# Nanobody design against a FAS1-like dehydratase domain

The target is a FAS1-like dehydratase domain-containing protein from Negativicutes.

Target sequence: MLGRCFVMKVRFADVDLDKEYPEKEYVITEGKIREYLAAVGDMNPIYEEKKLVPPALAAVFTRWEALTDEELLDGTIHAGQAFHYRKPLHWGEKVILSGKVVEKAEKRGLKFVVREVEARTEAGEPAITSRITVILPE

Starting nanobody, numbered sequentially along the chain: EVQLVESGGGLVQPGGSLRLSCAASGGNPDDNVMGWFRQAPGKEREFVAAINTILGQTAYADSVKGRFTISADNSKNTAYLQMNSLKPEDTAVYYCAKNFMDPNFDWGQGTLVTVSS

All structures and effects on binding described here are computational predictions, not measurements.

## Step 1: Ala50Val

Ala50Val, in CDR2, is predicted to stabilize the complex. The alanine only grazes target Ile77, whereas valine packs against it, so the extra methyl groups probably fill a small gap beside this hydrophobic side chain. The Val50 design becomes the reference.

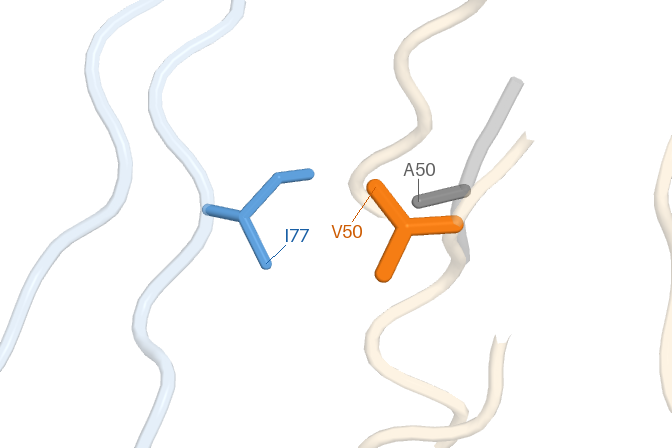
Ala50Val beside target Ile77, with the old side chain in gray, the new one in orange and target residues in blue. In every panel, a dashed line is a polar contact in that particular model; the discussion ignores those that don't recur across predictions.

## Step 2: Thr58Val

Thr58Val leaves predicted affinity essentially unchanged. Both side chains at this CDR2 position merely brush target Gly75 and Ile77, so trading a hydroxyl for a methyl has little to act on. The reference keeps Thr58.

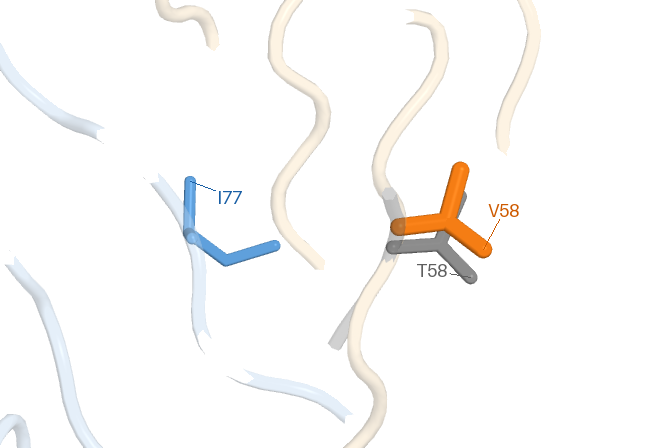
Thr58Val, shown with target Ile77.

## Step 3: Asn104Arg

Asn104Arg, in CDR3, makes no appreciable difference to predicted binding. Neither residue holds a consistent contact with the target, which may be why the added length and positive charge are tolerated. Asn104 stays.

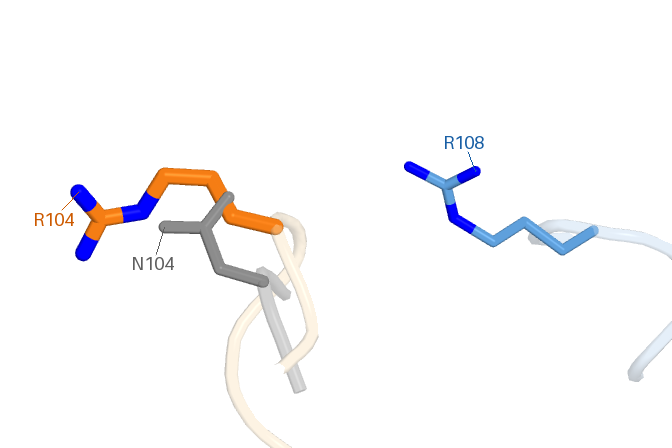
Asn104Arg, shown with target Arg108.

## Step 4: Gln57Tyr

Gln57Tyr is predicted to impair binding severely. In the reference, this CDR2 glutamine hydrogen-bonds to the backbone of target Thr76 and His78 while packing on Ile77. The tyrosine variant cannot be placed confidently on the target, so its contacts are unknown. A rigid ring presumably cannot reproduce the amide's hydrogen bonds, and Gln57 is retained.

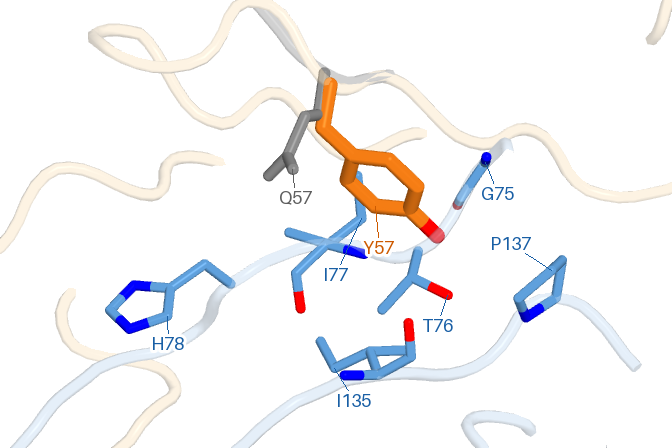
Gln57Tyr overlaid on the reference pose, near target Thr76, Ile77 and His78.

## Step 5: Leu55Phe

With Leu55Phe, predicted affinity decreases. The CDR2 leucine rests on target His78, but phenylalanine finds no lasting contact, and binder Val50 also loses its packing on Ile77. The larger, flatter side chain seems to fit this spot poorly, so the reference keeps leucine.

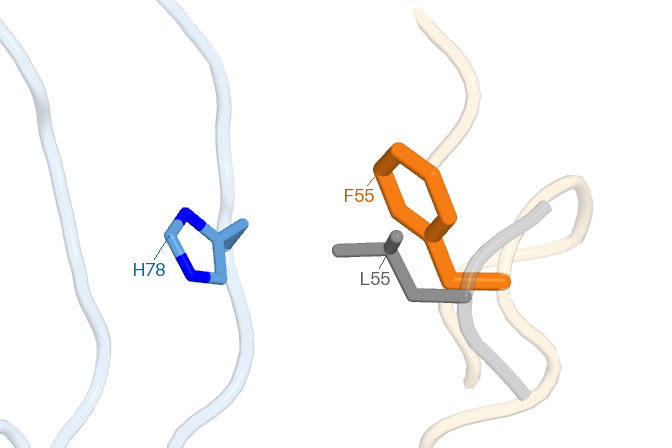
Leu55Phe beside target His78.

## Step 6: Phe100Tyr

The Phe100Tyr variant is a far poorer predicted binder. In CDR3, Phe100 lies against target Leu110 and Phe112, while the tyrosine version yields no reliable binding pose. The only chemical difference is a hydroxyl, which may be too costly to bury, or too large to fit, on this nonpolar patch. Phe100 remains.

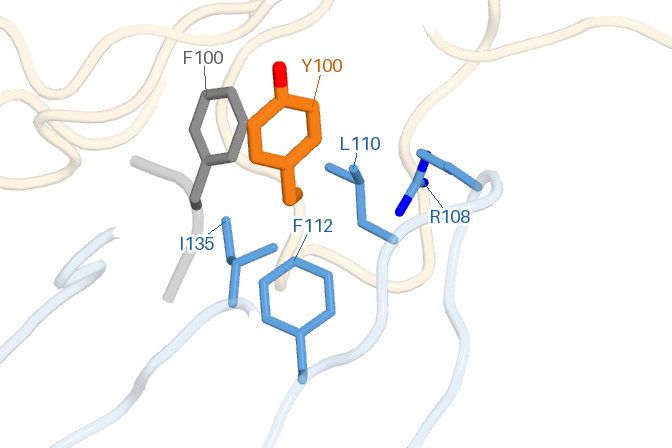
Phe100Tyr among target Arg108, Leu110, Phe112 and Ile135.

## Step 7: Thr53Pro

Thr53Pro is predicted to boost binding. Neither residue makes a steady contact with the target, so the contacts do not explain the gain. Proline restricts the backbone and might hold CDR2 in a shape that suits its neighbors Asn52, Leu55 and Gln57. Pro53 joins Val50 in the reference.

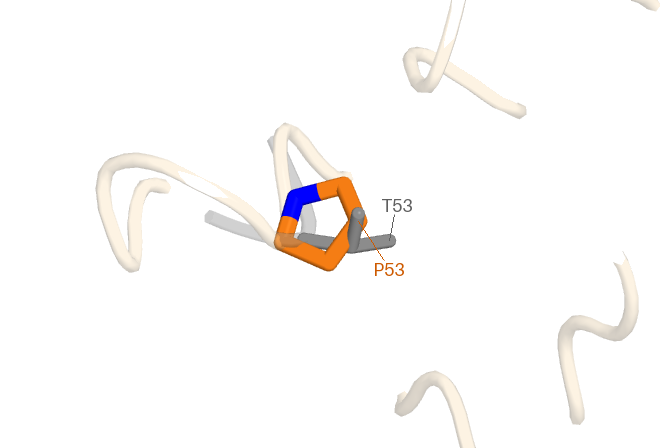
Thr53Pro, with no target residue close enough to be drawn.

## Step 8: Val33Ser

Val33Ser, in CDR1, is predicted to diminish binding. Valine packs on target Ala79; serine gives that up and hydrogen-bonds to the backbone of His78. The new bond apparently does not repay the lost nonpolar contact, perhaps because both polar partners must shed water to form it. Val33 stays.

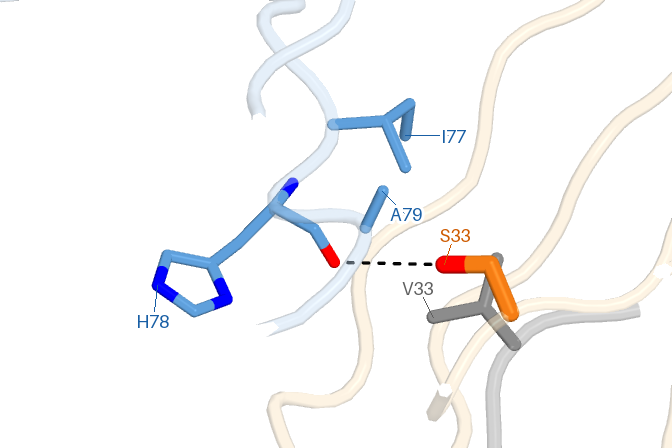
Val33Ser next to target Ile77, His78 and Ala79.

## Step 9: Val33Tyr

Val33Tyr is predicted to destabilize the complex greatly. Where valine sits against target Ala79, tyrosine leaves the nanobody without a confident placement. Taken with the serine result, this suggests a site that needs a nonpolar group but has little spare room. Valine is again retained.

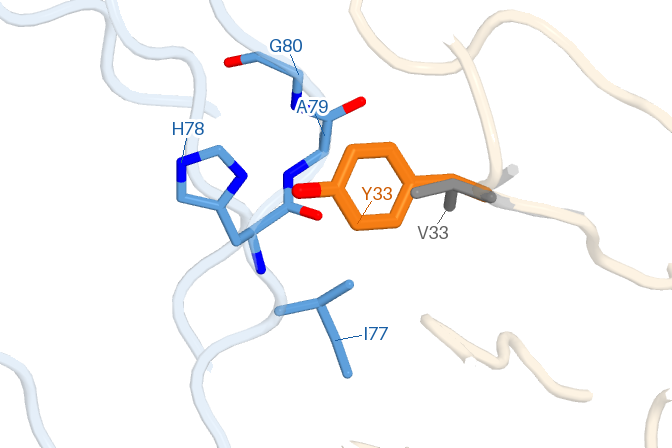
Gray valine and orange tyrosine of Val33Tyr, overlaid on the reference pose near target Ile77 through Gly80.

## Step 10: Gln57Ile

Predicted affinity decreases sharply with Gln57Ile. Isoleucine still packs on target Ile77, but its side chain cannot hydrogen-bond to the Thr76 and His78 backbone. Some CDR3 contacts shift as well. Since both replacements at position 57 are heavily penalized, the amide's hydrogen bonds look like the essential feature, and the reference keeps glutamine.

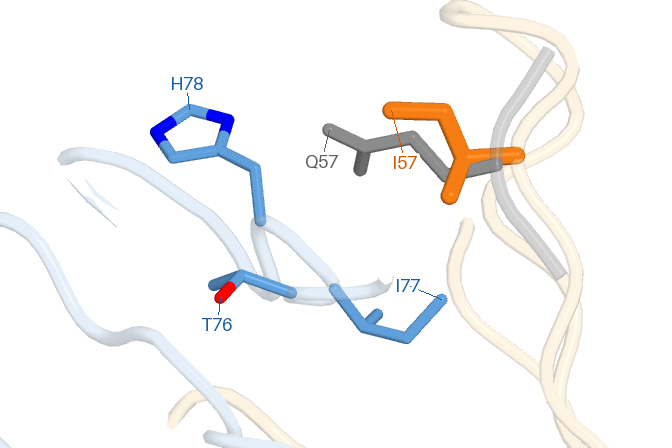
Gln57Ile alongside target Thr76, Ile77 and His78.

## Step 11: Thr58Tyr

Thr58Tyr is predicted to be neutral for binding. Even this large ring, like the threonine, only skims target Ile77. With valine also making no difference, the side chain here probably points away from the interface, and Thr58 is left in place.

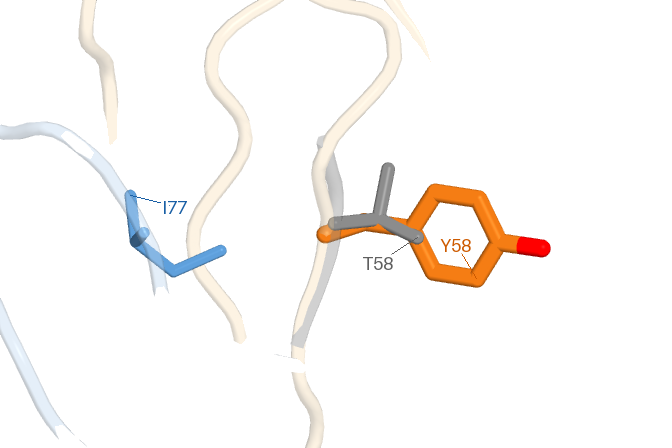
Thr58Tyr, shown with target Ile77.

## Step 12: Ala59Trp

Ala59Trp, in CDR2, is predicted to impair binding. Alanine packs on target Ile77, and tryptophan extends the contact to Leu110 and Pro137. Meanwhile CDR3 adjusts, with binder Phe100 reaching target Ile135, Pro103 reaching Phe112, and Met101 leaving Thr133. A broader contact need not be a better fit, and the rigid indole may be awkward to accommodate. The edit is dropped.

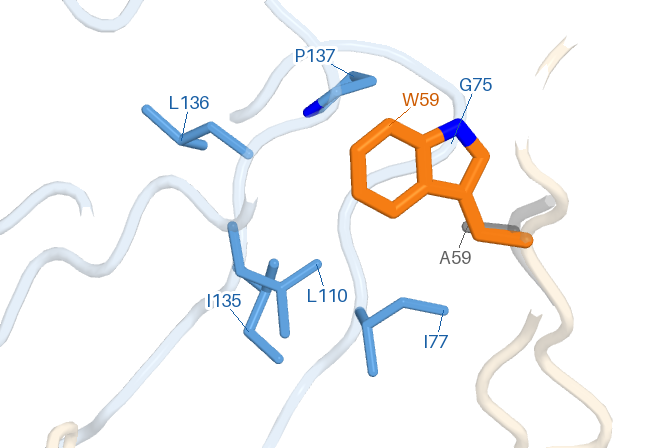
Ala59Trp near target Ile77, Leu110, Ile135 and Pro137.

## Step 13: Ala59Met

Ala59Met is predicted to improve binding. Methionine keeps alanine's contact with target Ile77 and adds Ile135 and Pro137, without rearranging contacts elsewhere. A slim, flexible chain can probably follow this hydrophobic surface in a way that tryptophan cannot. The reference now carries Val50, Pro53 and Met59.

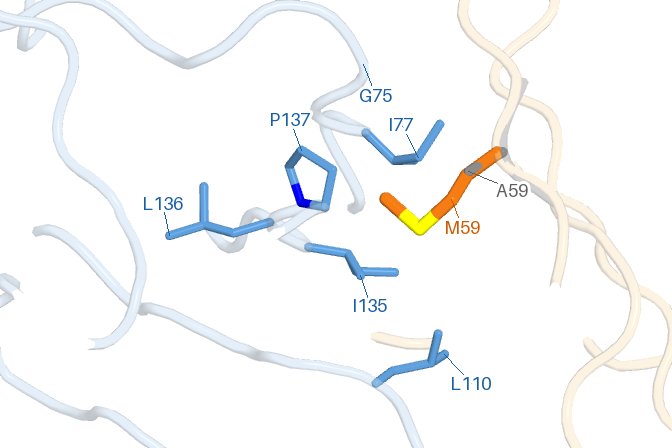
Ala59Met near target Ile77, Ile135 and Pro137.

## Step 14: Phe100Asn

The Phe100Asn variant is a poorer predicted binder. The ring's packing on target Leu110 and Phe112 disappears, and asparagine makes no stable contact in its place. Backbone hydrogen bonds appear between binder Asn32 and target Ala79, and between binder Phe47 and target Arg108, but binder Met101 loses Thr133 and Phe105 loses Arg108. As with tyrosine, a polar group seems ill suited to this patch, and Phe100 stays.

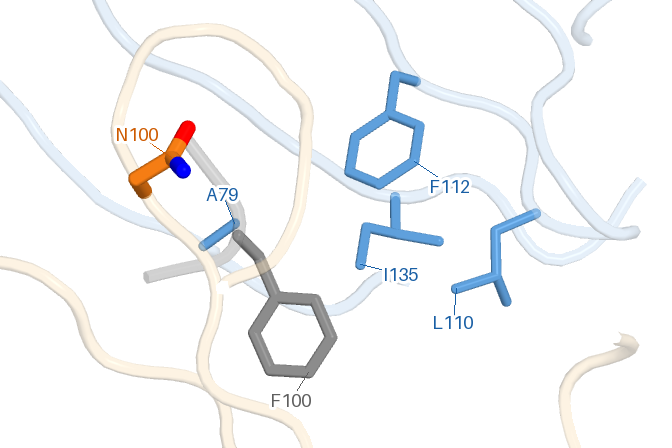
Phe100Asn among target Ala79, Leu110, Phe112 and Ile135.

## Step 15: Met101Tyr

Met101Tyr, in CDR3, has little net effect on predicted affinity. Methionine lies along target Gly80, Gln81 and Ala82 and reaches Thr133, whereas tyrosine packs only on Gly80. Nearby, binder Phe100 trades target Phe112 for Ile135, and Pro103 picks up Phe112. Either these shifts compensate or methionine's wider contact contributes little. The reference keeps Met101.

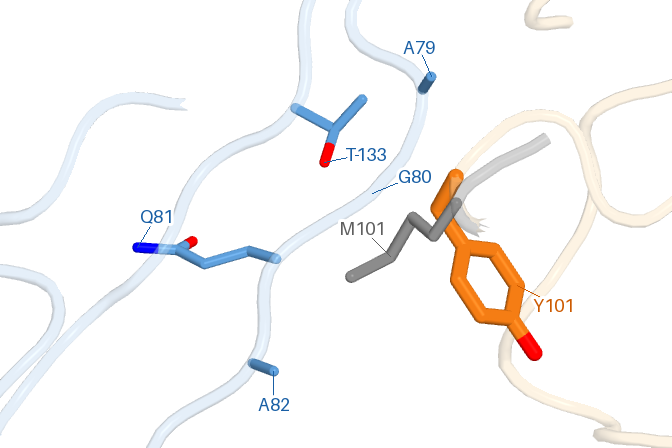
Met101Tyr near target Gly80, Gln81, Ala82 and Thr133.

## Step 16: Pro103Met

With Pro103Met, in CDR3, predicted affinity increases. Proline makes only glancing contact with target Lys107 and Arg108. Methionine packs on Lys107 and Phe112, and its backbone hydrogen-bonds to Lys107. Binder Phe100 shifts from target Phe112 to Ile135, and Met101 from Thr133 to Ala79. Both the longer nonpolar side chain and a backbone freed from the proline ring may contribute. Met103 enters the reference.

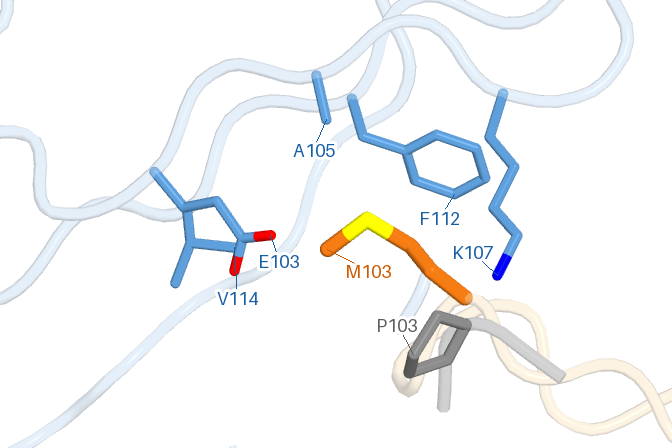
Pro103Met near target Ala105, Lys107, Phe112 and Val114.

## Step 17: Phe105Leu

Phe105Leu leaves predicted binding about where it was. This CDR3 phenylalanine packs on target Arg108 and Phe112, while leucine just brushes Arg108. That the lost packing costs so little suggests it is peripheral. Phe105 is retained.

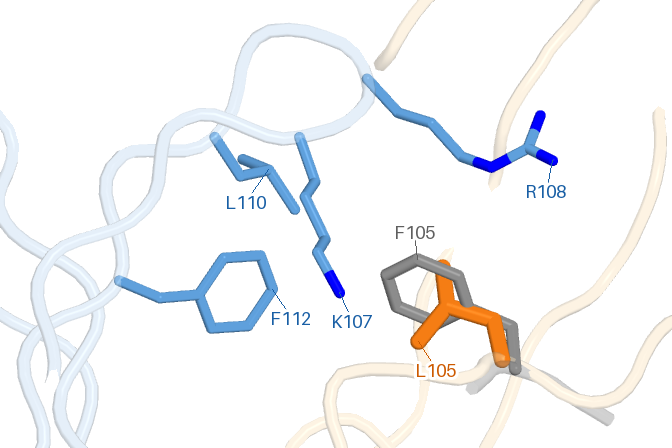
Phe105Leu near target Lys107, Arg108, Leu110 and Phe112.

## The design with Ala50Val + Thr53Pro + Ala59Met + Pro103Met

The best design overall combines these edits. It is a far better predicted binder than the starting nanobody, and its interface is modelled with confidence.

Final sequence: EVQLVESGGGLVQPGGSLRLSCAASGGNPDDNVMGWFRQAPGKEREFVAVINPILGQTMYADSVKGRFTISADNSKNTAYLQMNSLKPEDTAVYYCAKNFMDMNFDWGQGTLVTVSS

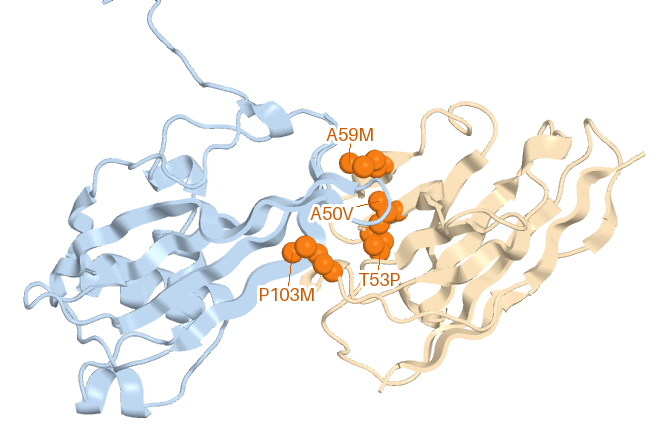
The final complex, with the target in pale blue, the binder in pale orange and the side chains that differ from the start as orange spheres.

## What this target wants from a binder

The predictions favor a binder that combines backbone hydrogen bonds with closely fitted nonpolar packing along target Thr76 to Ala79. Binder Gln57 bonds to the Thr76 and His78 backbone and should stay glutamine, while Asn52, which was not varied, also bonds to His78. Around them, the favored side chains are aliphatic: Val33 on target Ala79, Val50 on Ile77, Leu55 on His78, and flexible Met59 across Ile77, Ile135 and Pro137. Proline is favored at binder position 53, possibly for loop shape.

On the neighboring hydrophobic surface, the predictions favor an unsubstituted phenyl ring at binder position 100, against target Leu110 and Ile135, and methionine at 103, against Lys107 and Phe112. Framework residues also take part, with Phe47 on target Leu110 and Phe37 and Trp107 on Arg108, though none was varied. Nor was binder Arg45, whose positive charge lies close to that of target Arg108.

Binder positions 58, 101, 104 and 105 tolerate the replacements tried, with no predicted gain. The changes to avoid are bulky aromatics at 33, 55, 57 and 59, polar groups at 33 and 100, and loss of the amide at 57.